# Reading the interface between a minibinder and a phage connector protein

The starting design is a 71-residue minibinder of three helices, the second and third of which lie against the target, a phage gp6-like head-tail connector protein from Myxococcota.

Target sequence: MSAVLQWKIENTTDATRGQPLAARVLARKVELEDALADCSPHERVQRTAIETALAAVYLLMTGDLAHPPDVIARALSDWLERNKHL

Starting design: MSPEEKREAARETGRRMAERIIAAGLSPESILDGVERLLEAFRAADPEGQELTAIAFAKWFRTIVRYKRAN

The predicted pose of the binder on its target:
Amino acid sequence: MSAVLQWKIENTTDATRGQPLAARVLARKVELEDALADCSPHERVQRTAIETALAAVYLLMTGDLAHPPDVIARALSDWLERNKHL
Amino acid sequence: MSPEEKREAARETGRRMAERIIAAGLSPESILDGVERLLEAFRAADPEGQELTAIAFAKWFRTIVRYKRAN
Repeated sequence: MSAVLQWKIENTTDATRGQPLAARVLARKVELEDALADCSPHERVQRTAIETALAAVYLLMTGDLAHPPDVIARALSDWLERNKHL
Repeated sequence: MSPEEKREAARETGRRMAERIIAAGLSPESILDGVERLLEAFRAADPEGQELTAIAFAKWFRTIVRYKRAN
């Protein structure tokens, strides 16, 4: 379990250090999507942290923080509803 | 501190982190830096700290999204 928390972020971050922001964002997206796929649905705290990071990364990828595409906007709304009690 | 007091303190921490970058201009770099900082804190914490960090993370992001939708 702690090995899952060490997910590929450190290696990806090191590999992209000094690269343009877009490359950093894409590397983080891939890393977090892989971590989410490996995360058990029952590990709520870990899953929440990964999902929150992914939501932020997806928002960055739209390039328009105020007007995300409809698919992204729906995903963000769903995420906020699932986590409103936090 | 009680567990609920700890959770509320974590929420306030997340809110303040978001408000700081909003006041500074809310750049893509500041958002990515915030994600990385919160993930580092999450990795470094014990299980209780991880729960509190996830709460702070969720509040941080919610604050940013609500600001973007209003502005």

On binder helix 2, L32 rests against target R24, V25 and L60, while D33 forms a salt bridge with target R24 and E36 with both R24 and R28. On helix 3, F57 covers target A49, T52 and A53, and F61 sits among target T52, A55, A56, L76 and W79.

Nothing here is measured experimentally; structures and binding effects alike are computational predictions. Each trial mutates the current lead, the best binder so far, and is compared with it.

## Helices 1 and 2 and their surroundings

Trial 1. What does L to M at position 38, in helix 2, do?

Result: The mutation is expected to help. L38 has no steady partner, whereas M38 lies against target W7. The longer, more flexible methionine probably reaches an aromatic surface that branched leucine cannot. This design becomes the current lead.

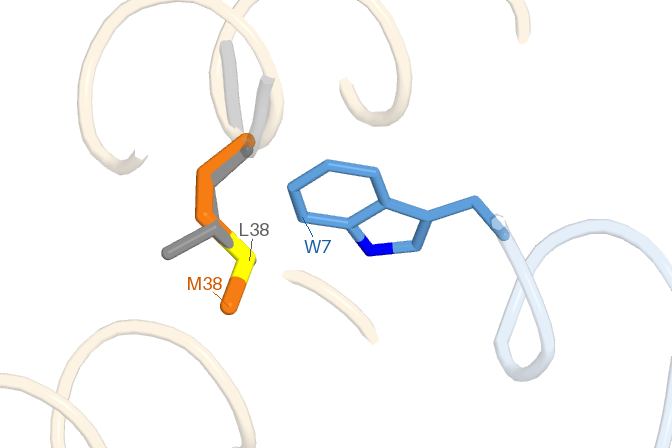
L to M at position 38 beside target W7, with the old side chain in gray, the new one in orange and the target's residues in blue. These views use one predicted model apiece and draw its polar contacts as dashes; some don't hold up in repeat predictions, and the text doesn't count them.

Trial 2. How does A to F at position 9, in helix 1, fare?

Result: The design ranks about level with the current lead. Neither side chain keeps in contact with the target, so the added ring apparently has nothing to cover. A9 stays.

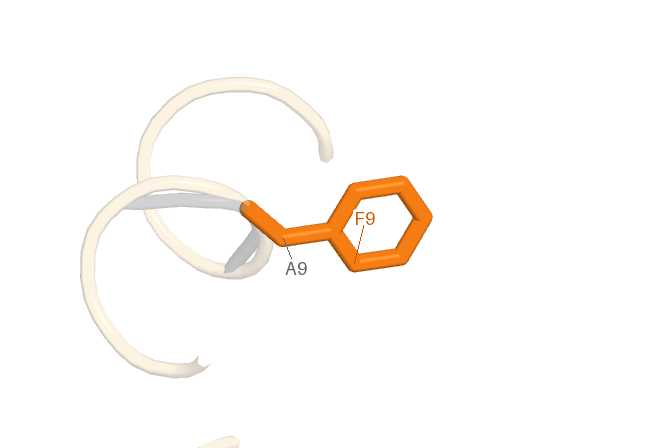
A to F at position 9, with no target residue near enough to draw.

Trial 3. What follows from R to K at position 11, in helix 1, together with G to E at position 49, in helix 3?

Result: The pair comes out far ahead in the prediction. R11 only grazes target H85 and L86, whereas K11 settles against L86. E49 brushes target S2, where glycine has no steady contact. The binder shifts: its A58 leaves target L86, its R62 gains target W79 and L86, and its R66 hydrogen-bonds to the backbone of target K84. A better fit around the target's C-terminal end may explain the gain, though this trial cannot credit either mutation alone. Both join M38 in the current lead.

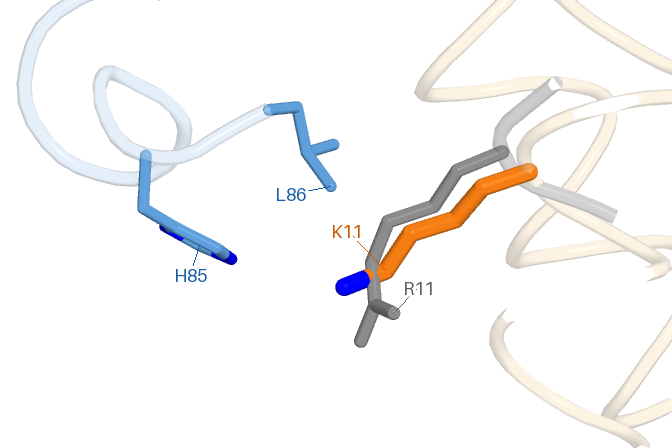
R to K at position 11, with target H85 and L86.

Trial 4. What about L to F at position 32 with R to Q at position 37, both in helix 2?

Result: This variant ranks lower. F32 meets the same target residues as leucine (L21, R24, V25, R28 and L60), while Q37 trades arginine's contact with target T12 for glancing ones with W7, K8 and I9. The binder moves, gaining contacts with target L5 and W7, but its P28 leaves target L21 and its E36 loses the salt bridge to target R24. Either the bulkier ring or the missing arginine could be responsible, and neither mutation is kept.

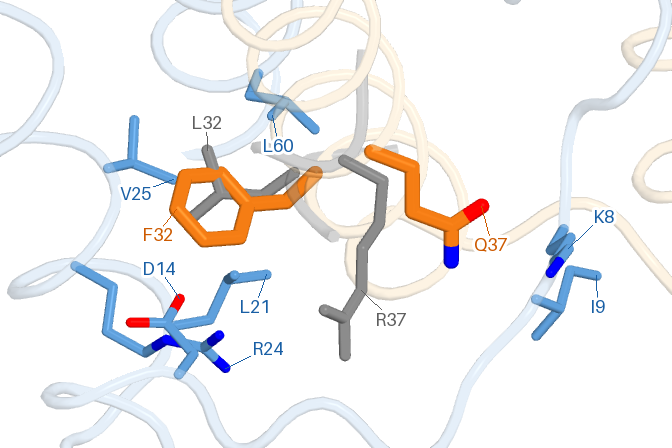
L to F at position 32 and R to Q at position 37, with target residues including K8, I9, L21, R24, V25 and L60.

Trial 5. Where do I to L at position 21, in helix 1, and F to L at position 42, in helix 2, leave the design?

Result: It scores far below the current lead. Position 21 has no steady target contact in either form. F42 spans target V45, Q46 and A49, but the smaller L42 scarcely reaches A49, and in the altered pose binder R66 loses its hydrogen bonds. Losing the broad ring is a plausible cause, although position 21 could affect the binder's own packing. Both mutations are dropped.

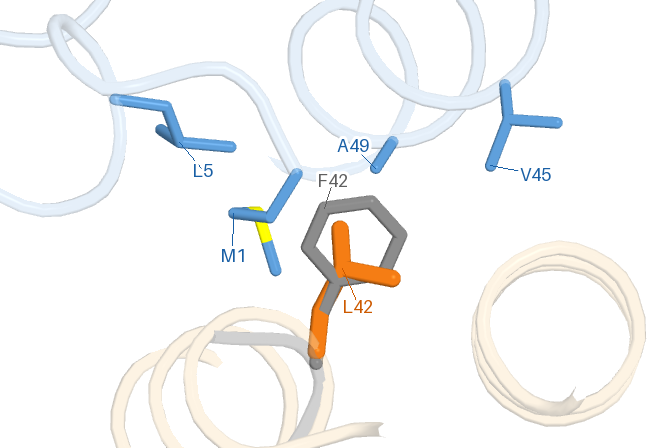
F to L at position 42, with target M1, L5, V45 and A49.

## Helix 3 and the surface it faces

Trial 6. What happens with Q to G at position 50 and F to M at position 61, both in helix 3?

Result: The design underperforms by a wide margin in silico. Position 50 only skims target V45 either way. In the current lead, F61 nestles among target A55, A56, L59, L76 and W79, whereas M61 reaches just T52 and A56, and the binder shifts. Methionine may fill this hydrophobic pocket poorly, and glycine may also loosen the helix. Neither is retained.

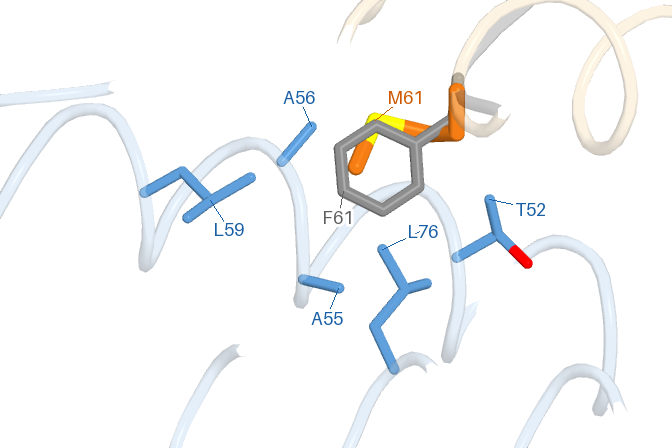
F to M at position 61, with target T52, A55, A56, L59 and L76.

Trial 7. How do A to R at position 44, in helix 2, and F to Y at position 61 perform together?

Result: They are expected to hurt a great deal. R44 gives up alanine's faint contact with target K8. Y61 lies on target T52, A55 and A56, away from L59, L76 and W79, and binder K59 and R62 come off target L86. The pocket may not accommodate tyrosine's hydroxyl, but the two effects are not separated here. The current lead stands.

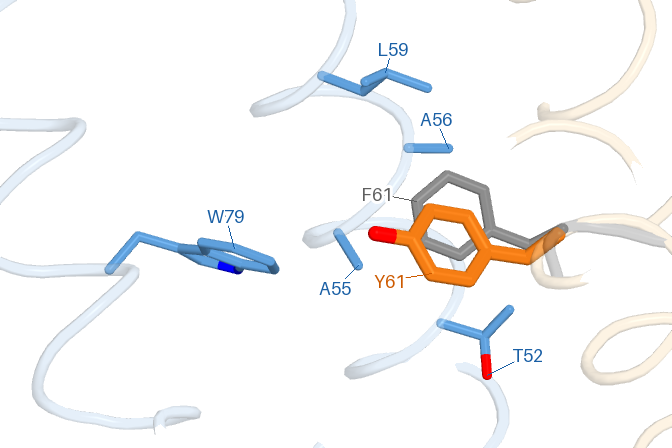
F to Y at position 61, with target T52, A55, A56, L59 and W79.

Trial 8. What is the effect of R to G at position 62, in helix 3?

Result: The mutant comes out behind in the prediction. R62 stretches across target W79, L80 and L86, while glycine hardly meets W79. Arginine's long hydrocarbon stem probably serves as a packing surface here. Binder R43 also ends up near target R28, bringing two positive charges together. R62 stays.

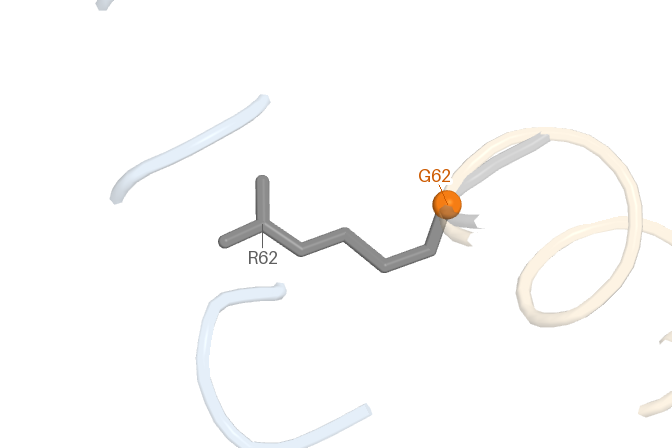
R to G at position 62, with no target residue close enough to show.

Trial 9. What does E to G at position 49, a return to the starting residue, do?

Result: The reversal ranks lower and is discarded. The light touch on target S2 disappears and the pose changes, parting binder L32 from target R28 and binder R66 from target K84. E49 therefore contributes to the current lead's standing, perhaps by influencing how the binder sits, since its direct contact is so slight.

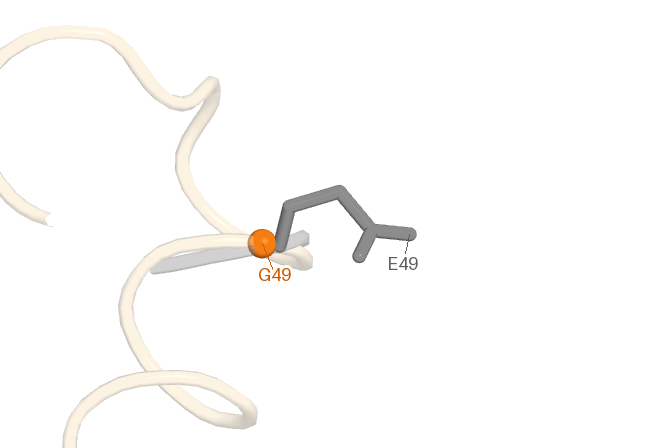
E to G at position 49, with no target residue in drawing range.

Trial 10. And E to I at position 49?

Result: Isoleucine also scores below glutamate. It finds no steady partner in place of target S2, binder L32 again leaves target R28, and binder R66 loses its backbone hydrogen bonds. Glutamate may suit this spot because it is favorable near the start of a helix, though the contacts do not establish that. E49 remains.

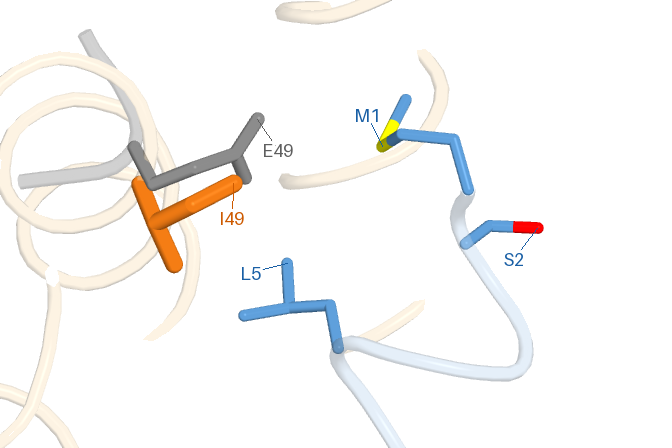
E to I at position 49, with target M1, S2 and L5.

Trial 11. How does the design respond to R to E at position 66, in helix 3?

Result: It underperforms in silico. R66 donates hydrogen bonds to the backbone of target K84 and L86, whereas E66 holds no contact and the binder moves. Glutamate cannot donate those bonds, and its negative charge probably suits the backbone oxygens poorly. R66 is kept.

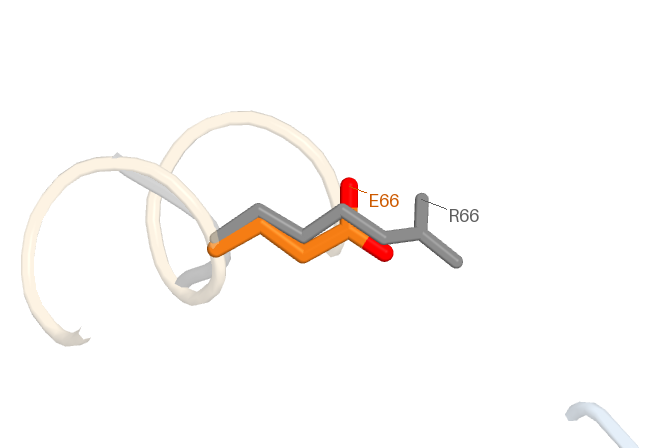
R to E at position 66, with no target residue near enough to appear.

Trial 12. What comes of F to L at position 57 with F to K at position 61, both in helix 3?

Result: The pair ranks far lower. L57 keeps target A49 and T52 but loses A53. K61 touches only target T52, leaving the pocket that phenylalanine fills, and binder R62 slips off target W79. Burying a charge among hydrophobic residues is costly, which may add to the effect of a smaller side chain at position 57. Neither is carried forward.

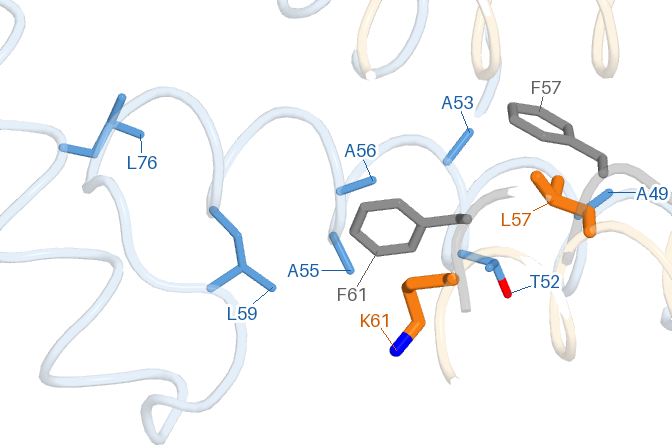
F to L at position 57 and F to K at position 61, with target A49, T52, A53, A55, A56, L59 and L76.

## Across the three helices

Trial 13. What do S to L at position 30, in helix 2, and K to E at position 59, in helix 3, bring?

Result: The variant falls far behind in the prediction. Neither residue at position 30 engages the target. K59 leans on target L86, but E59 does not, and the repositioned binder's R62 loses target W79 and L86. A negative charge may be unwelcome near the target's C-terminus, though a role for L30 cannot be excluded. Both are set aside.

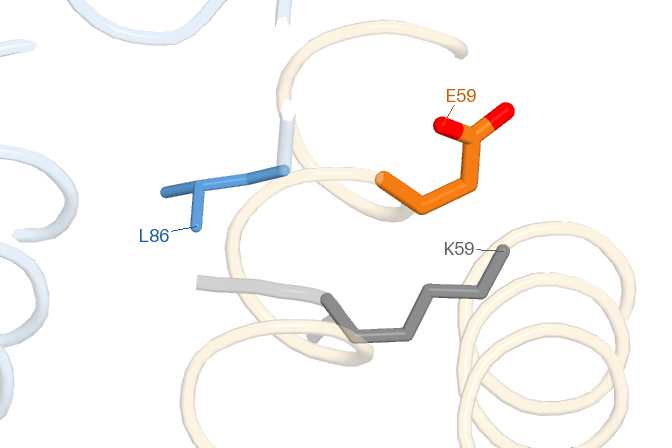
K to E at position 59, with target L86.

Trial 14. How does K to M at position 6, in helix 1, compare?

Result: It scores about the same as the current lead. The pose moves, but neither lysine nor methionine has a lasting target contact, consistent with a position outside the interface. K6 stays.

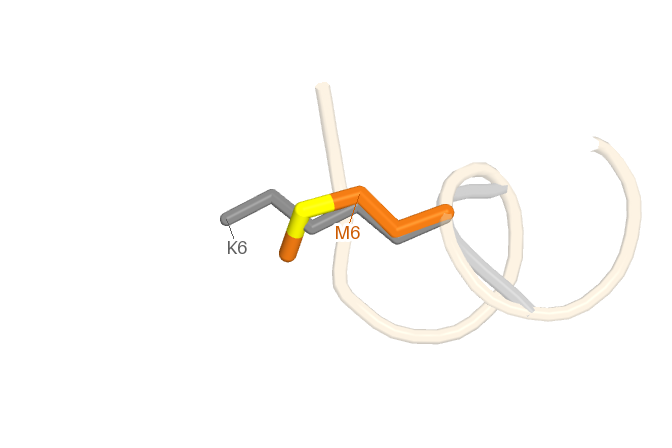
K to M at position 6, with no target residue close enough to draw.

Trial 15. What does F to L at position 57 do on its own?

Result: The mutation is expected to hurt. Leucine again holds target A49 and T52 while losing A53. As the binder shifts, its Q50 gains a hydrogen bond to target Q46 and its R66 loses one to target K84. The flat ring probably covers these small helix residues more fully, and F57 is retained.

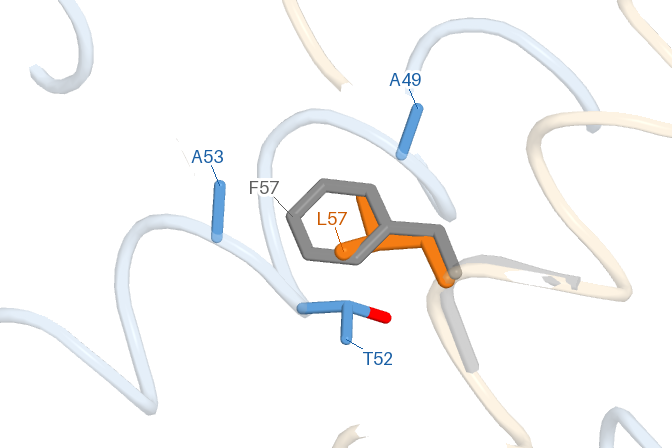
F to L at position 57, with target A49, T52 and A53.

Trial 16. What about A to R at position 56, in helix 3?

Result: The design ranks lower and is not kept. Neither side chain has a steady target contact, so direct contacts do not explain the outcome. The effect may be indirect: in the changed pose, binder L32 loses target R28 and binder R66 loses its hydrogen bonds.

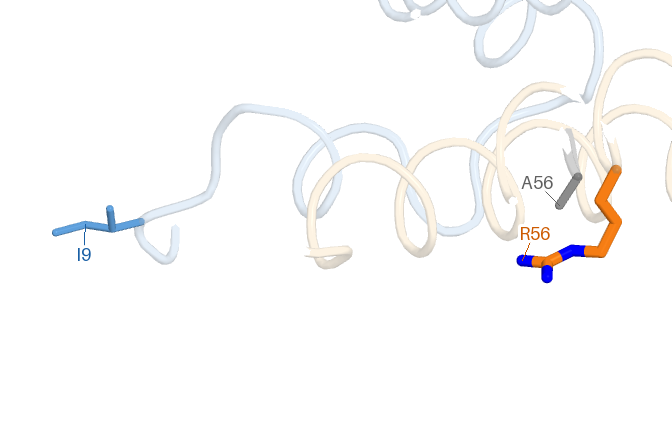
A to R at binder position 56, with target I9.

Trial 17. How does F to Y at position 61 fare alone?

Result: Tyrosine scores far below phenylalanine. Y61 keeps target A55, A56 and L76 and adds T52, but loses L59 and W79. Binder K59 and R62 also come away from target L86. One added hydroxyl is thus enough for a large predicted penalty, probably because its polarity and length displace the ring from a snug, nonpolar pocket. F61 stays.

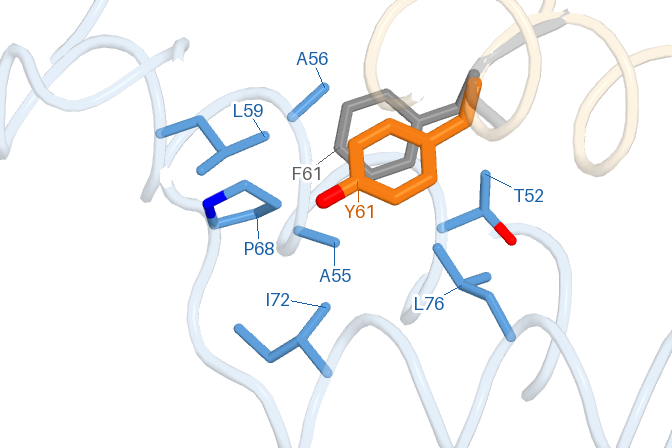
F to Y at position 61, with target residues including T52, A55, A56, L59 and L76.

Trial 18. What follows from A to L at position 9, in helix 1, with A to M at position 54, in helix 3?

Result: The combination underperforms in silico. L9 loses the faint contact that A9 now makes with target M1. M54 presses on target V45, T48 and A49, which alanine only brushes, yet the binder shifts, its L32 leaving target R28 and its K59 and R62 leaving target L86. Added bulk may improve one patch at the expense of others, though neither mutation is isolated. Both alanines remain.

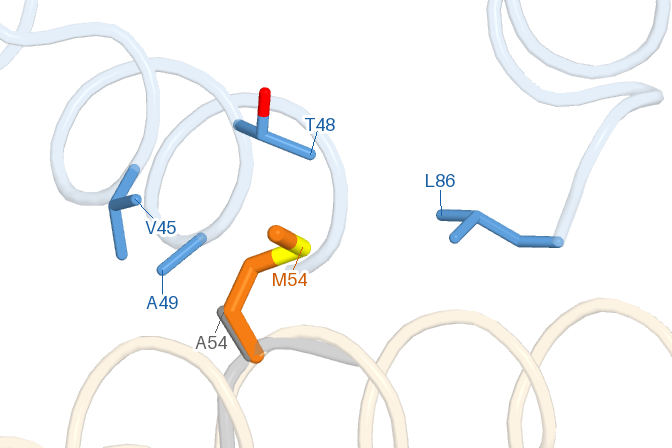
A to M at position 54, with target V45, T48, A49 and L86.

Trial 19. What happens with E to D at position 49 and R to E at position 62?

Result: The design comes out far behind in the prediction. The shorter D49 misses target S2, and E62 keeps target L80 but loses W79 and L86. Binder R7 picks up target L86 in the new pose, while binder K59, F61 and V65 lose target L86, W79 and L80, respectively. The loss fits the earlier trials at both positions and cannot be assigned to one. Neither mutation is adopted.

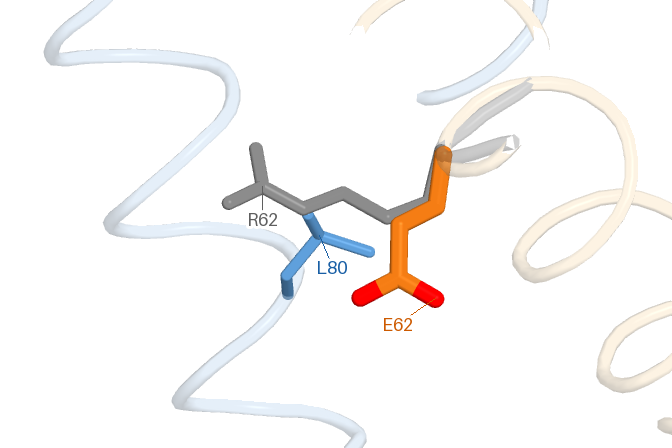
R to E at position 62, with target L80.

## The whole interface

The best design overall comes from trial 3 and ranks far higher than the start, with a confidently predicted interface. It carries R to K at position 11, L to M at position 38 and G to E at position 49.

Final design: MSPEEKREAAKETGRRMAERIIAAGLSPESILDGVERMLEAFRAADPEEQELTAIAFAKWFRTIVRYKRAN

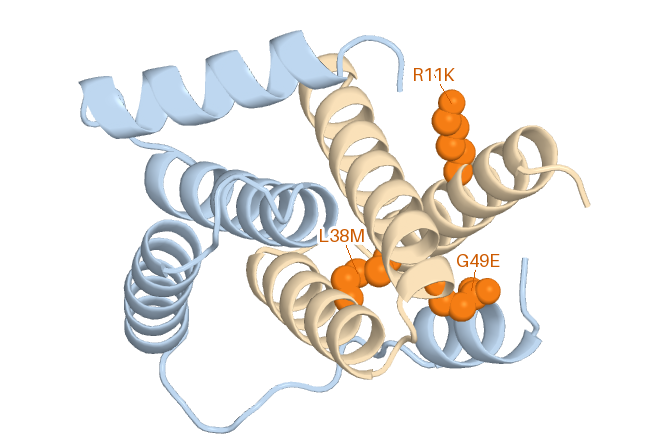
The final complex, with the target in pale blue, the binder in pale orange and the side chains that differ from the start as orange spheres.

What does this target want from a binder?

The predictions favor phenylalanine at binder position 61, in the pocket lined by target A55, A56, L59, L76 and W79, and at position 57, over target A49, T52 and A53. Binder F42 and L32 appear to extend this nonpolar face, though each is tested only alongside another mutation. A flexible methionine is favored at position 38, where it finally rests on target I9. The acidic binder residues D33 and E36 pair with target arginines in the model but are never varied.

Around the target's C-terminal end, the predictions favor long, positively charged side chains: binder R62 for packing, R66 for backbone hydrogen bonds and, less certainly, K11 and K59. At position 49, they prefer glutamate to glycine or isoleucine.

They disfavor polar groups at position 61, a smaller side chain at 57 or 62, and acidic residues facing the target's tail. Extra bulk at positions 54 and 56 also calls for caution, since those variants rank lower and lose modelled contacts elsewhere on the interface.